The target is a bacterial Roadblock/LAMTOR2 domain-containing protein, or possibly one domain of it: MAKLDQLIREIQTELGADFLYMEVVGSDGLSIAGANLTSLDVAAVAARLTMVVKLAGKVADKLNLGEVEENLITVDKGYSLMHELGDGSYFVVLGLARDAALGVARMLMKDYSEQLWDAIPR

The starting design is a 63-residue minibinder: MNPIVKENVEWLGDLAEAAKKAKEKSGNKKVSDALQDLIEDFNEIKEEVLEAYRERMRREAEQ

The target's site combines a helical surface, carrying A43, A44, A47, M51, L55 and the basic R48, K54, K58 and K62, with a loop bearing D28 and L30. The binder's first helix lies against the target's L30, A43, R48 and M51. Its second runs from the target's lysines to that loop.

All structures and outcomes here are computed, and none comes from an assay. Each mutant is compared with the reference, the best design so far, and every change is in the binder.

## Mutant 1: E7D/S32A

To begin with a basic question, what does E7D/S32A do to predicted affinity?

Result: It raises it. In the first helix, the shorter D7 keeps the salt bridge that E7 makes with target R48. Position 32, in the second helix, has no lasting target contact either way. A less mobile acid or a helix-favoring alanine could explain the gain, but we cannot separate them. This becomes the reference.

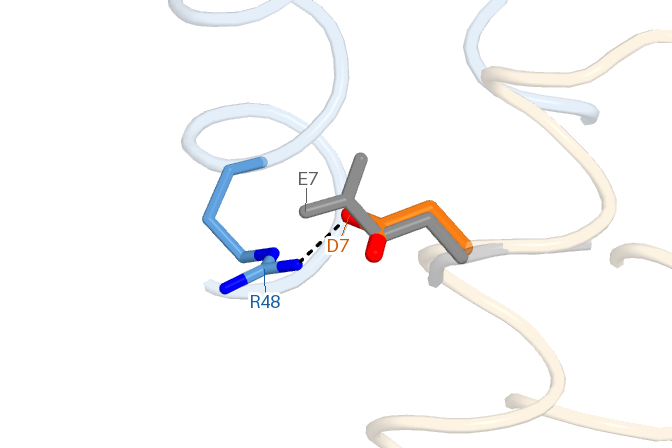
E7D beside target R48, with the old side chain gray, the new one orange and target residues blue. Here and below, any dashes link polar atoms that lie close in one sampled model; only those that persist from model to model count as bonds in the text.

## Mutant 2: I4L/D7E

Is modelled binding enhanced by I4L/D7E?

Result: No, it is diminished. In the first helix, L4 keeps isoleucine's contacts with target L30 and A43 and adds A44 and A47, while E7 still pairs with target R48. Binder N8 gains a hydrogen bond to the target's A47 backbone, but binder D37 loses its bond to target K62. Touching more residues need not mean fitting better.

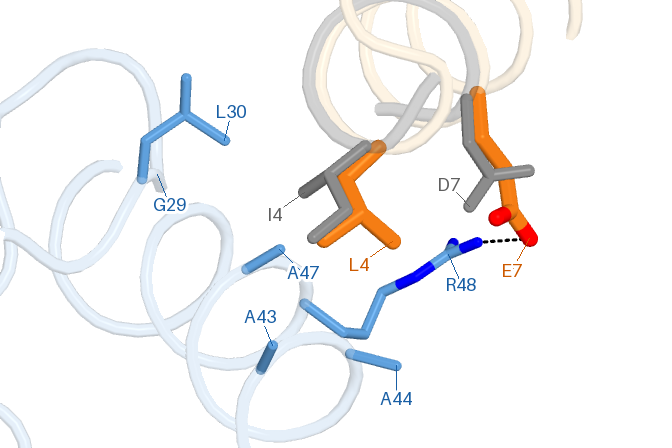
I4L and D7E with target L30, A43, A44, A47 and R48.

## Mutant 3: L12Y/Y53R

Would L12Y/Y53R help or hurt the predicted interaction?

Result: It hurts badly, leaving no reliable bound arrangement. In the reference, L12 in the first helix only grazes target M51, and Y53 in the second rests on target L30. Tyrosine may crowd the first spot, or charged arginine may cover the leucine poorly.

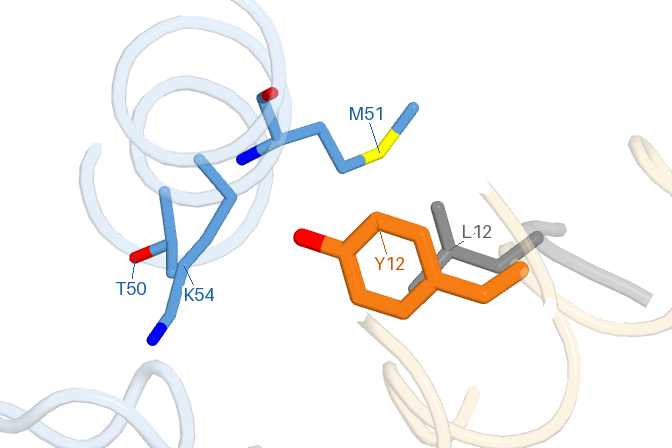
L12Y with target T50, M51 and K54.

## Mutant 4: V5F/D7P/R59H

What does V5F/D7P/R59H do to computed affinity?

Result: It reduces it sharply, and the binder cannot be placed with confidence. Proline removes the acid facing target R48 and may distort the first helix. Phenylalanine may be too bulky where V5 meets target L30. Binder R59 has no regular target contact to lose.

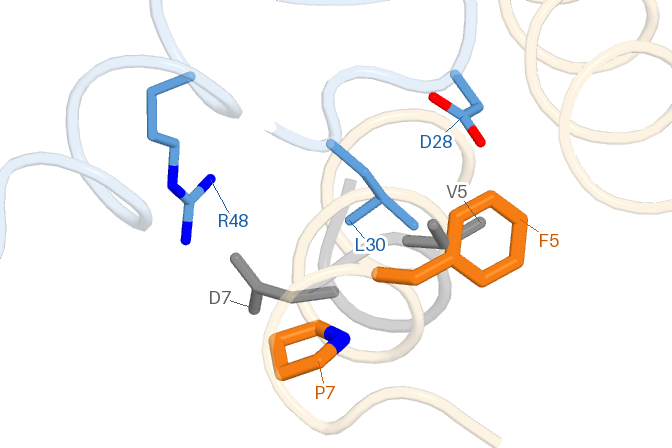
V5F and D7P with target D28, L30 and R48.

## Mutant 5: I4L/D37S/I45V

Is predicted binding enhanced by I4L/D37S/I45V?

Result: No, it is essentially unaltered. L4 again reaches target A44 and A47. In the second helix, S37 keeps the backbone hydrogen bond to target K62 and adds another bond to it, while V45 retains isoleucine's contacts with target K54, L55 and K58. Gains and losses may be cancelling, and the reference stays.

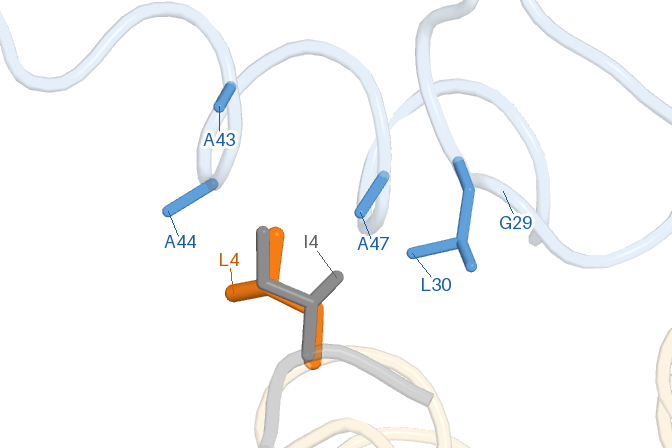
I4L with target G29, L30, A43, A44 and A47.

## Mutant 6: D37G

Would D37G help or hurt the modelled interaction?

Result: It hurts. The backbone hydrogen bond to target K62 survives, so the contacts do not explain the loss. Glycine's flexibility may weaken the second helix.

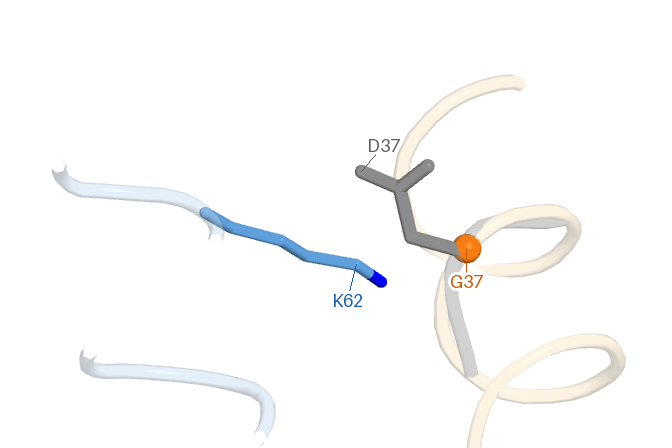
D37G beside target K62.

## Mutant 7: I45V

What does I45V alone do to predicted affinity?

Result: It raises it. Valine, one carbon smaller, still sits against target L55 and the K54 and K58 side chains. Binder W11 now reaches target L55 as binder D41 leaves it, and binder D37 settles against target K62. The trimmed side chain may let the helices seat better. This is the new reference.

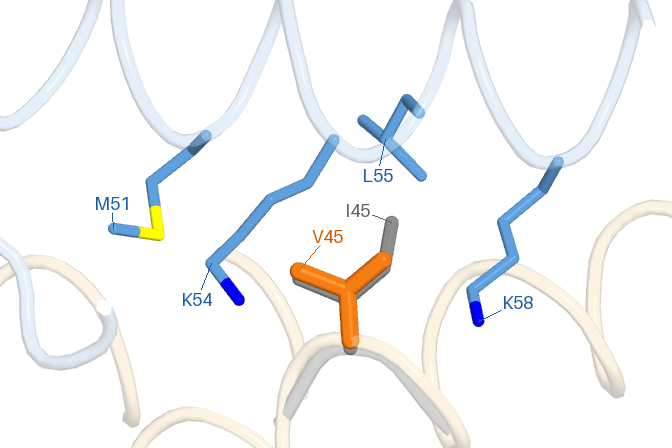
I45V with target M51, K54, L55 and K58.

## Mutant 8: I4L

Is computed binding enhanced by I4L on its own?

Result: No, it is greatly diminished. Leucine adds target A44 and A47, and binder N8 bonds to the A47 backbone. However, binder W11 loses target L55, and binder E40 loses its salt bridge with target K62. Leucine's different branching may shift the binder at the expense of distant contacts.

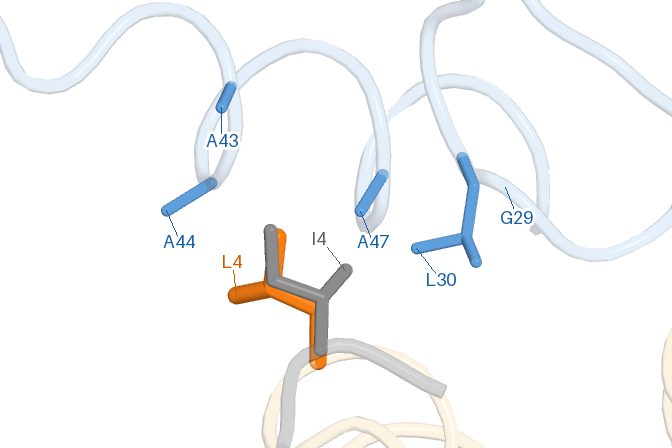
I4L with target L30, A43, A44 and A47.

## Mutant 9: D41S

Would D41S help or hurt the predicted interaction?

Result: Neither, really. Serine in the second helix still touches target K58 but gives up aspartate's salt bridge with target K62, and binder D37 loses its backbone bond there too. These links appear dispensable here, and the reference stays.

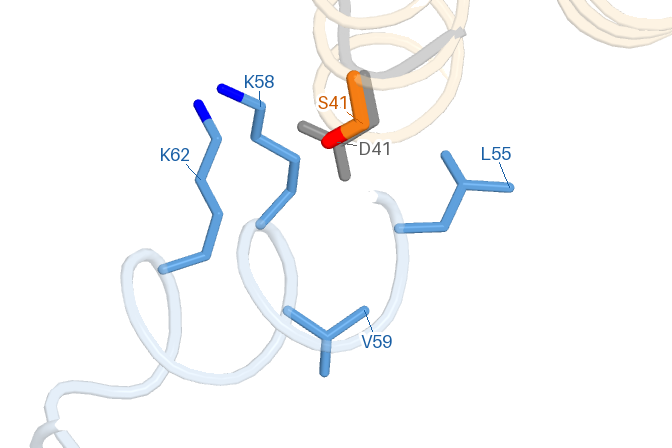
D41S with target L55, K58, V59 and K62.

## Mutant 10: N2H

What does N2H do to modelled affinity?

Result: It leaves it about the same. In the binder's opening loop, histidine leans on target L30 just as asparagine does. The change is not kept.

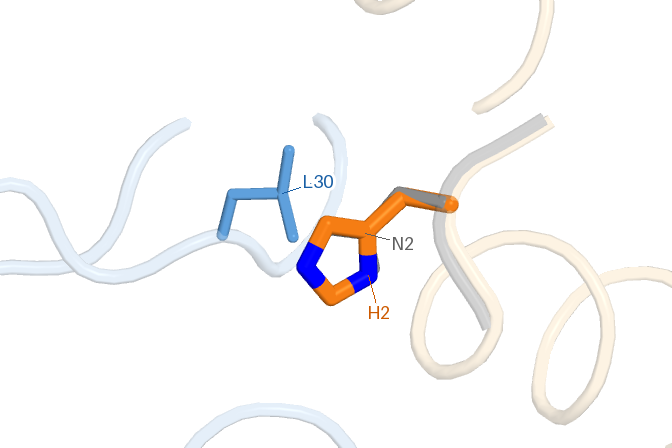
N2H beside target L30.

## Mutant 11: W11T

Is predicted binding enhanced by W11T?

Result: No, it falls steeply, with no dependable model of the complex. From the first helix, the broad ring of W11 lies against target R48 and L55. Threonine is probably too small to span them, which suggests that the tryptophan is an anchor.

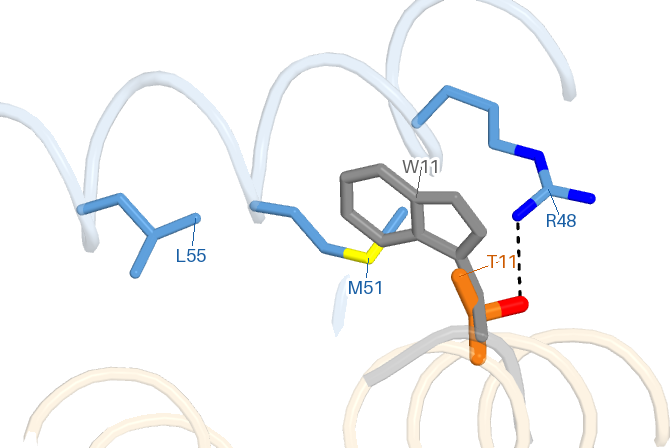
W11T with target R48, M51 and L55.

## Mutant 12: K20L/D41S

Would K20L/D41S help or hurt the computed interaction?

Result: Neither, really. Position 20, in the first helix, has no consistent target contact as lysine or leucine. S41 again gives up the salt bridge with target K62 at no evident cost. The reference stands.

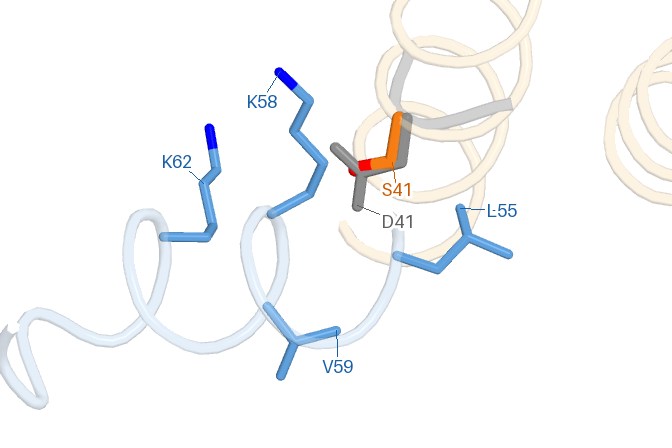
D41S with target L55, K58, V59 and K62.

## Mutant 13: I4L/A18Q/D41S

What does I4L/A18Q/D41S do to predicted affinity?

Result: It reduces it. Position 18 stays clear of the target, and S41 keeps only target K58. L4 spreads onto target A44 and A47 while binder W11 again loses target L55. Since D41S alone is neutral and I4L alone is costly, leucine is the likeliest cause.

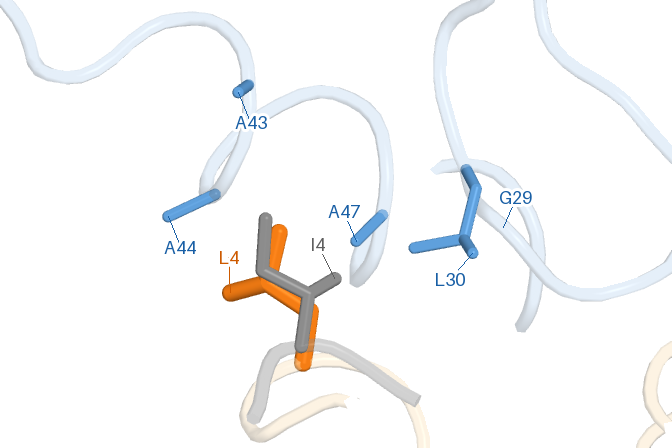
I4L with target L30, A43, A44 and A47.

## Mutant 14: E48R/V49Q/R56W

Is modelled binding enhanced by E48R/V49Q/R56W?

Result: No, it is severely diminished, and no convincing placement emerges. All three positions lie in the second helix. Arginine puts a positive charge where E48 pairs with target K54 and K58. Glutamine puts a polar group where V49 meets target M51 and D28, and tryptophan cannot form R56's salt bridge with target D28. Any of these could be responsible.

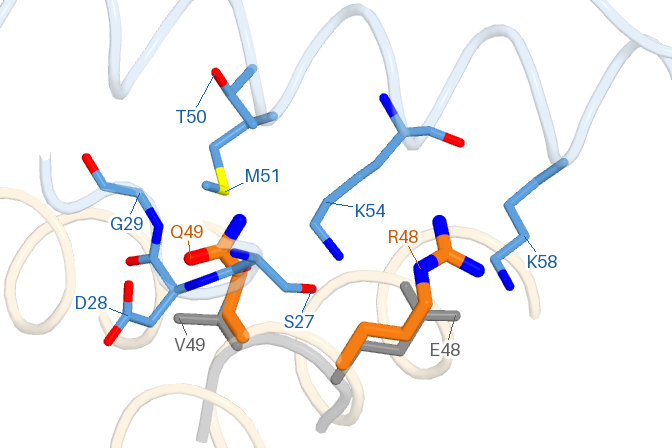
V49Q and E48R, laid onto the earlier design's pose, with target D28, M51, K54 and K58.

## Mutant 15: I4L/F42A

Would I4L/F42A help or hurt the predicted interaction?

Result: Neither, really. L4 adds target A44 and A47 as before. In the second helix, A42 only brushes target L55, where phenylalanine sits firmly. Binder W11 keeps its contacts this time, so removing the ring may give the binder room to accommodate leucine. The reference stays.

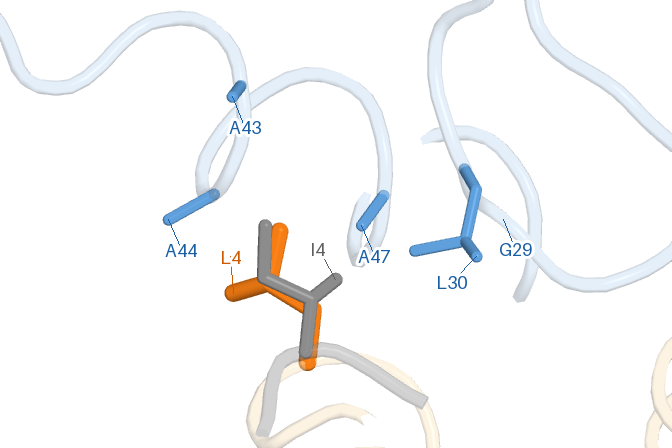
I4L with target L30, A43, A44 and A47.

## Mutant 16: N2H/L35N/D37S

What does N2H/L35N/D37S do to computed affinity?

Result: It raises it. H2 stays on target L30, and position 35 in the second helix makes no persistent target contact before or after. S37 keeps the backbone bond to target K62 and gains another hydrogen bond to it, as suits a small hydroxyl side chain. That bond may contribute, but neither D37S nor L35N is tested alone. All three changes enter the reference.

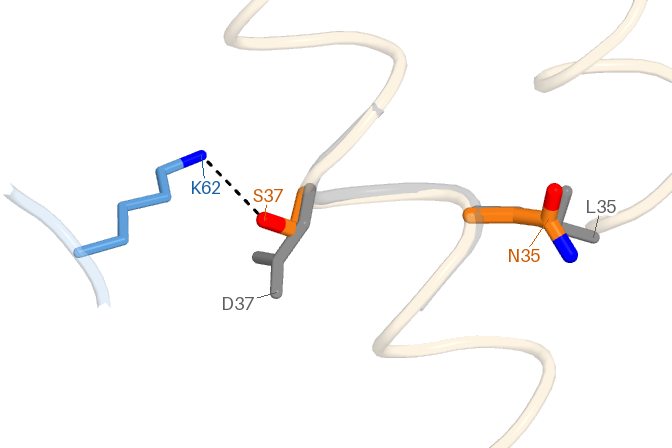
D37S and L35N with target K62.

## Mutant 17: I4K

Is predicted binding enhanced by I4K?

Result: No, it is much diminished. Lysine keeps target A43 and A44 and reaches A47, but loses target L30. A charged side chain probably suits this nonpolar patch poorly, even though binder N8 gains its bond to the target's A47 backbone.

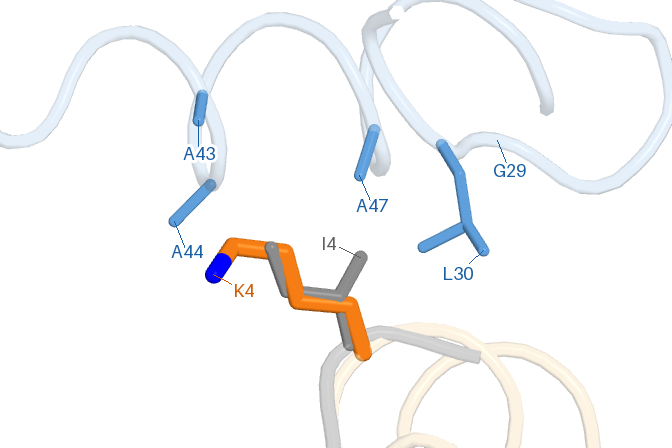
I4K with target L30, A43, A44 and A47.

## Mutant 18: I4M/V49A

Would I4M/V49A help or hurt the modelled interaction?

Result: It hurts. M4 keeps isoleucine's contacts and extends to target A47, while A49 holds target M51 but loses target D28. Binder L12 gains target M51 as binder W11 loses it. Either the longer methionine or the smaller alanine could be disturbing the fit.

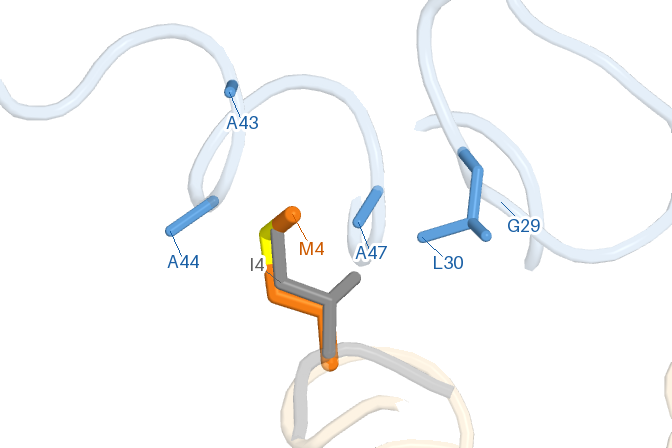
I4M with target L30, A43, A44 and A47.

## Mutant 19: W11E/E48Y

What does W11E/E48Y do to predicted affinity?

Result: It reduces it drastically, leaving the bound position uncertain. Glutamate replaces the ring that covers target R48, M51 and L55, and tyrosine removes the acid that pairs with target K54 and K58. Given W11T, losing the tryptophan may be enough.

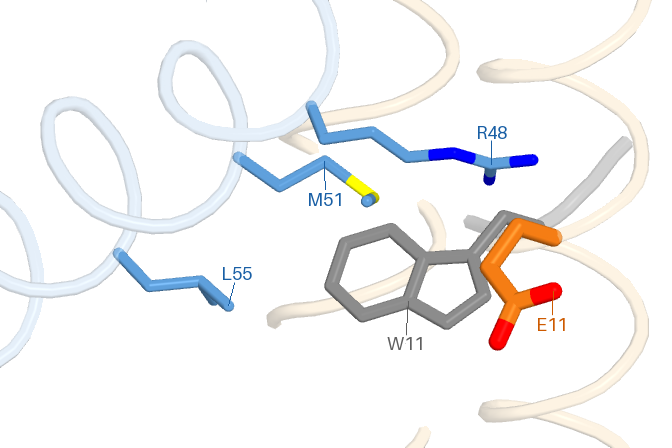
W11E with target R48, M51 and L55.

## What the target wants

The best design is mutant 16, which carries N2H/E7D/S32A/L35N/D37S/I45V, has a confidently modelled interface and is predicted to bind far better than the start: MHPIVKDNVEWLGDLAEAAKKAKEKSGNKKVADANQSLIEDFNEVKEEVLEAYRERMRREAEQ

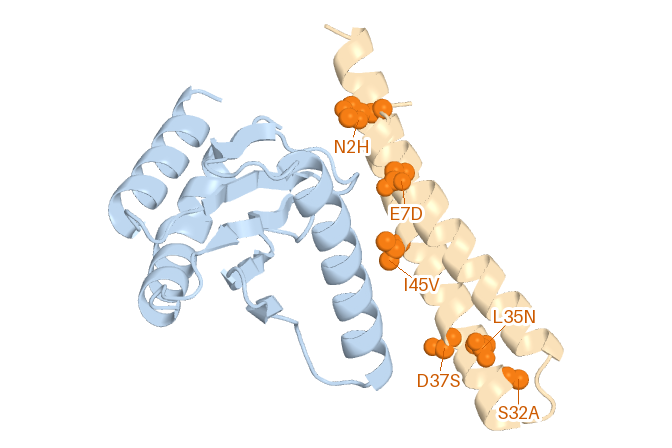
The final complex, with the target pale blue, the binder pale orange and side chains that differ from the start as orange spheres.

The predictions favor a large aromatic at binder position 11, tryptophan here, across target R48, M51 and L55. They favor compact, branched nonpolar residues nearby: isoleucine at 4 against target L30, A43 and A44, and valine at 45 against target L55. Binder V5, V49 and Y53 complete the packing on target L30 and M51, though none is tested alone.

Around this core, the favored design complements the target's charges. Binder D7 pairs with target R48, binder E44 with target K58, binder E48 with target K54 and K58, and binder R56 with target D28. Binder S37 hydrogen-bonds to target K62, while positions 2 and 41 tolerate the polar alternatives tried.

The predictions argue against threonine at 11, lysine at 4 and glycine at 37, and less directly against proline at 7 or losing the acid at 48. Leucine at 4 is at best tolerated alongside other changes. It touches more of the target, yet never appears in a design with better predicted binding than its reference.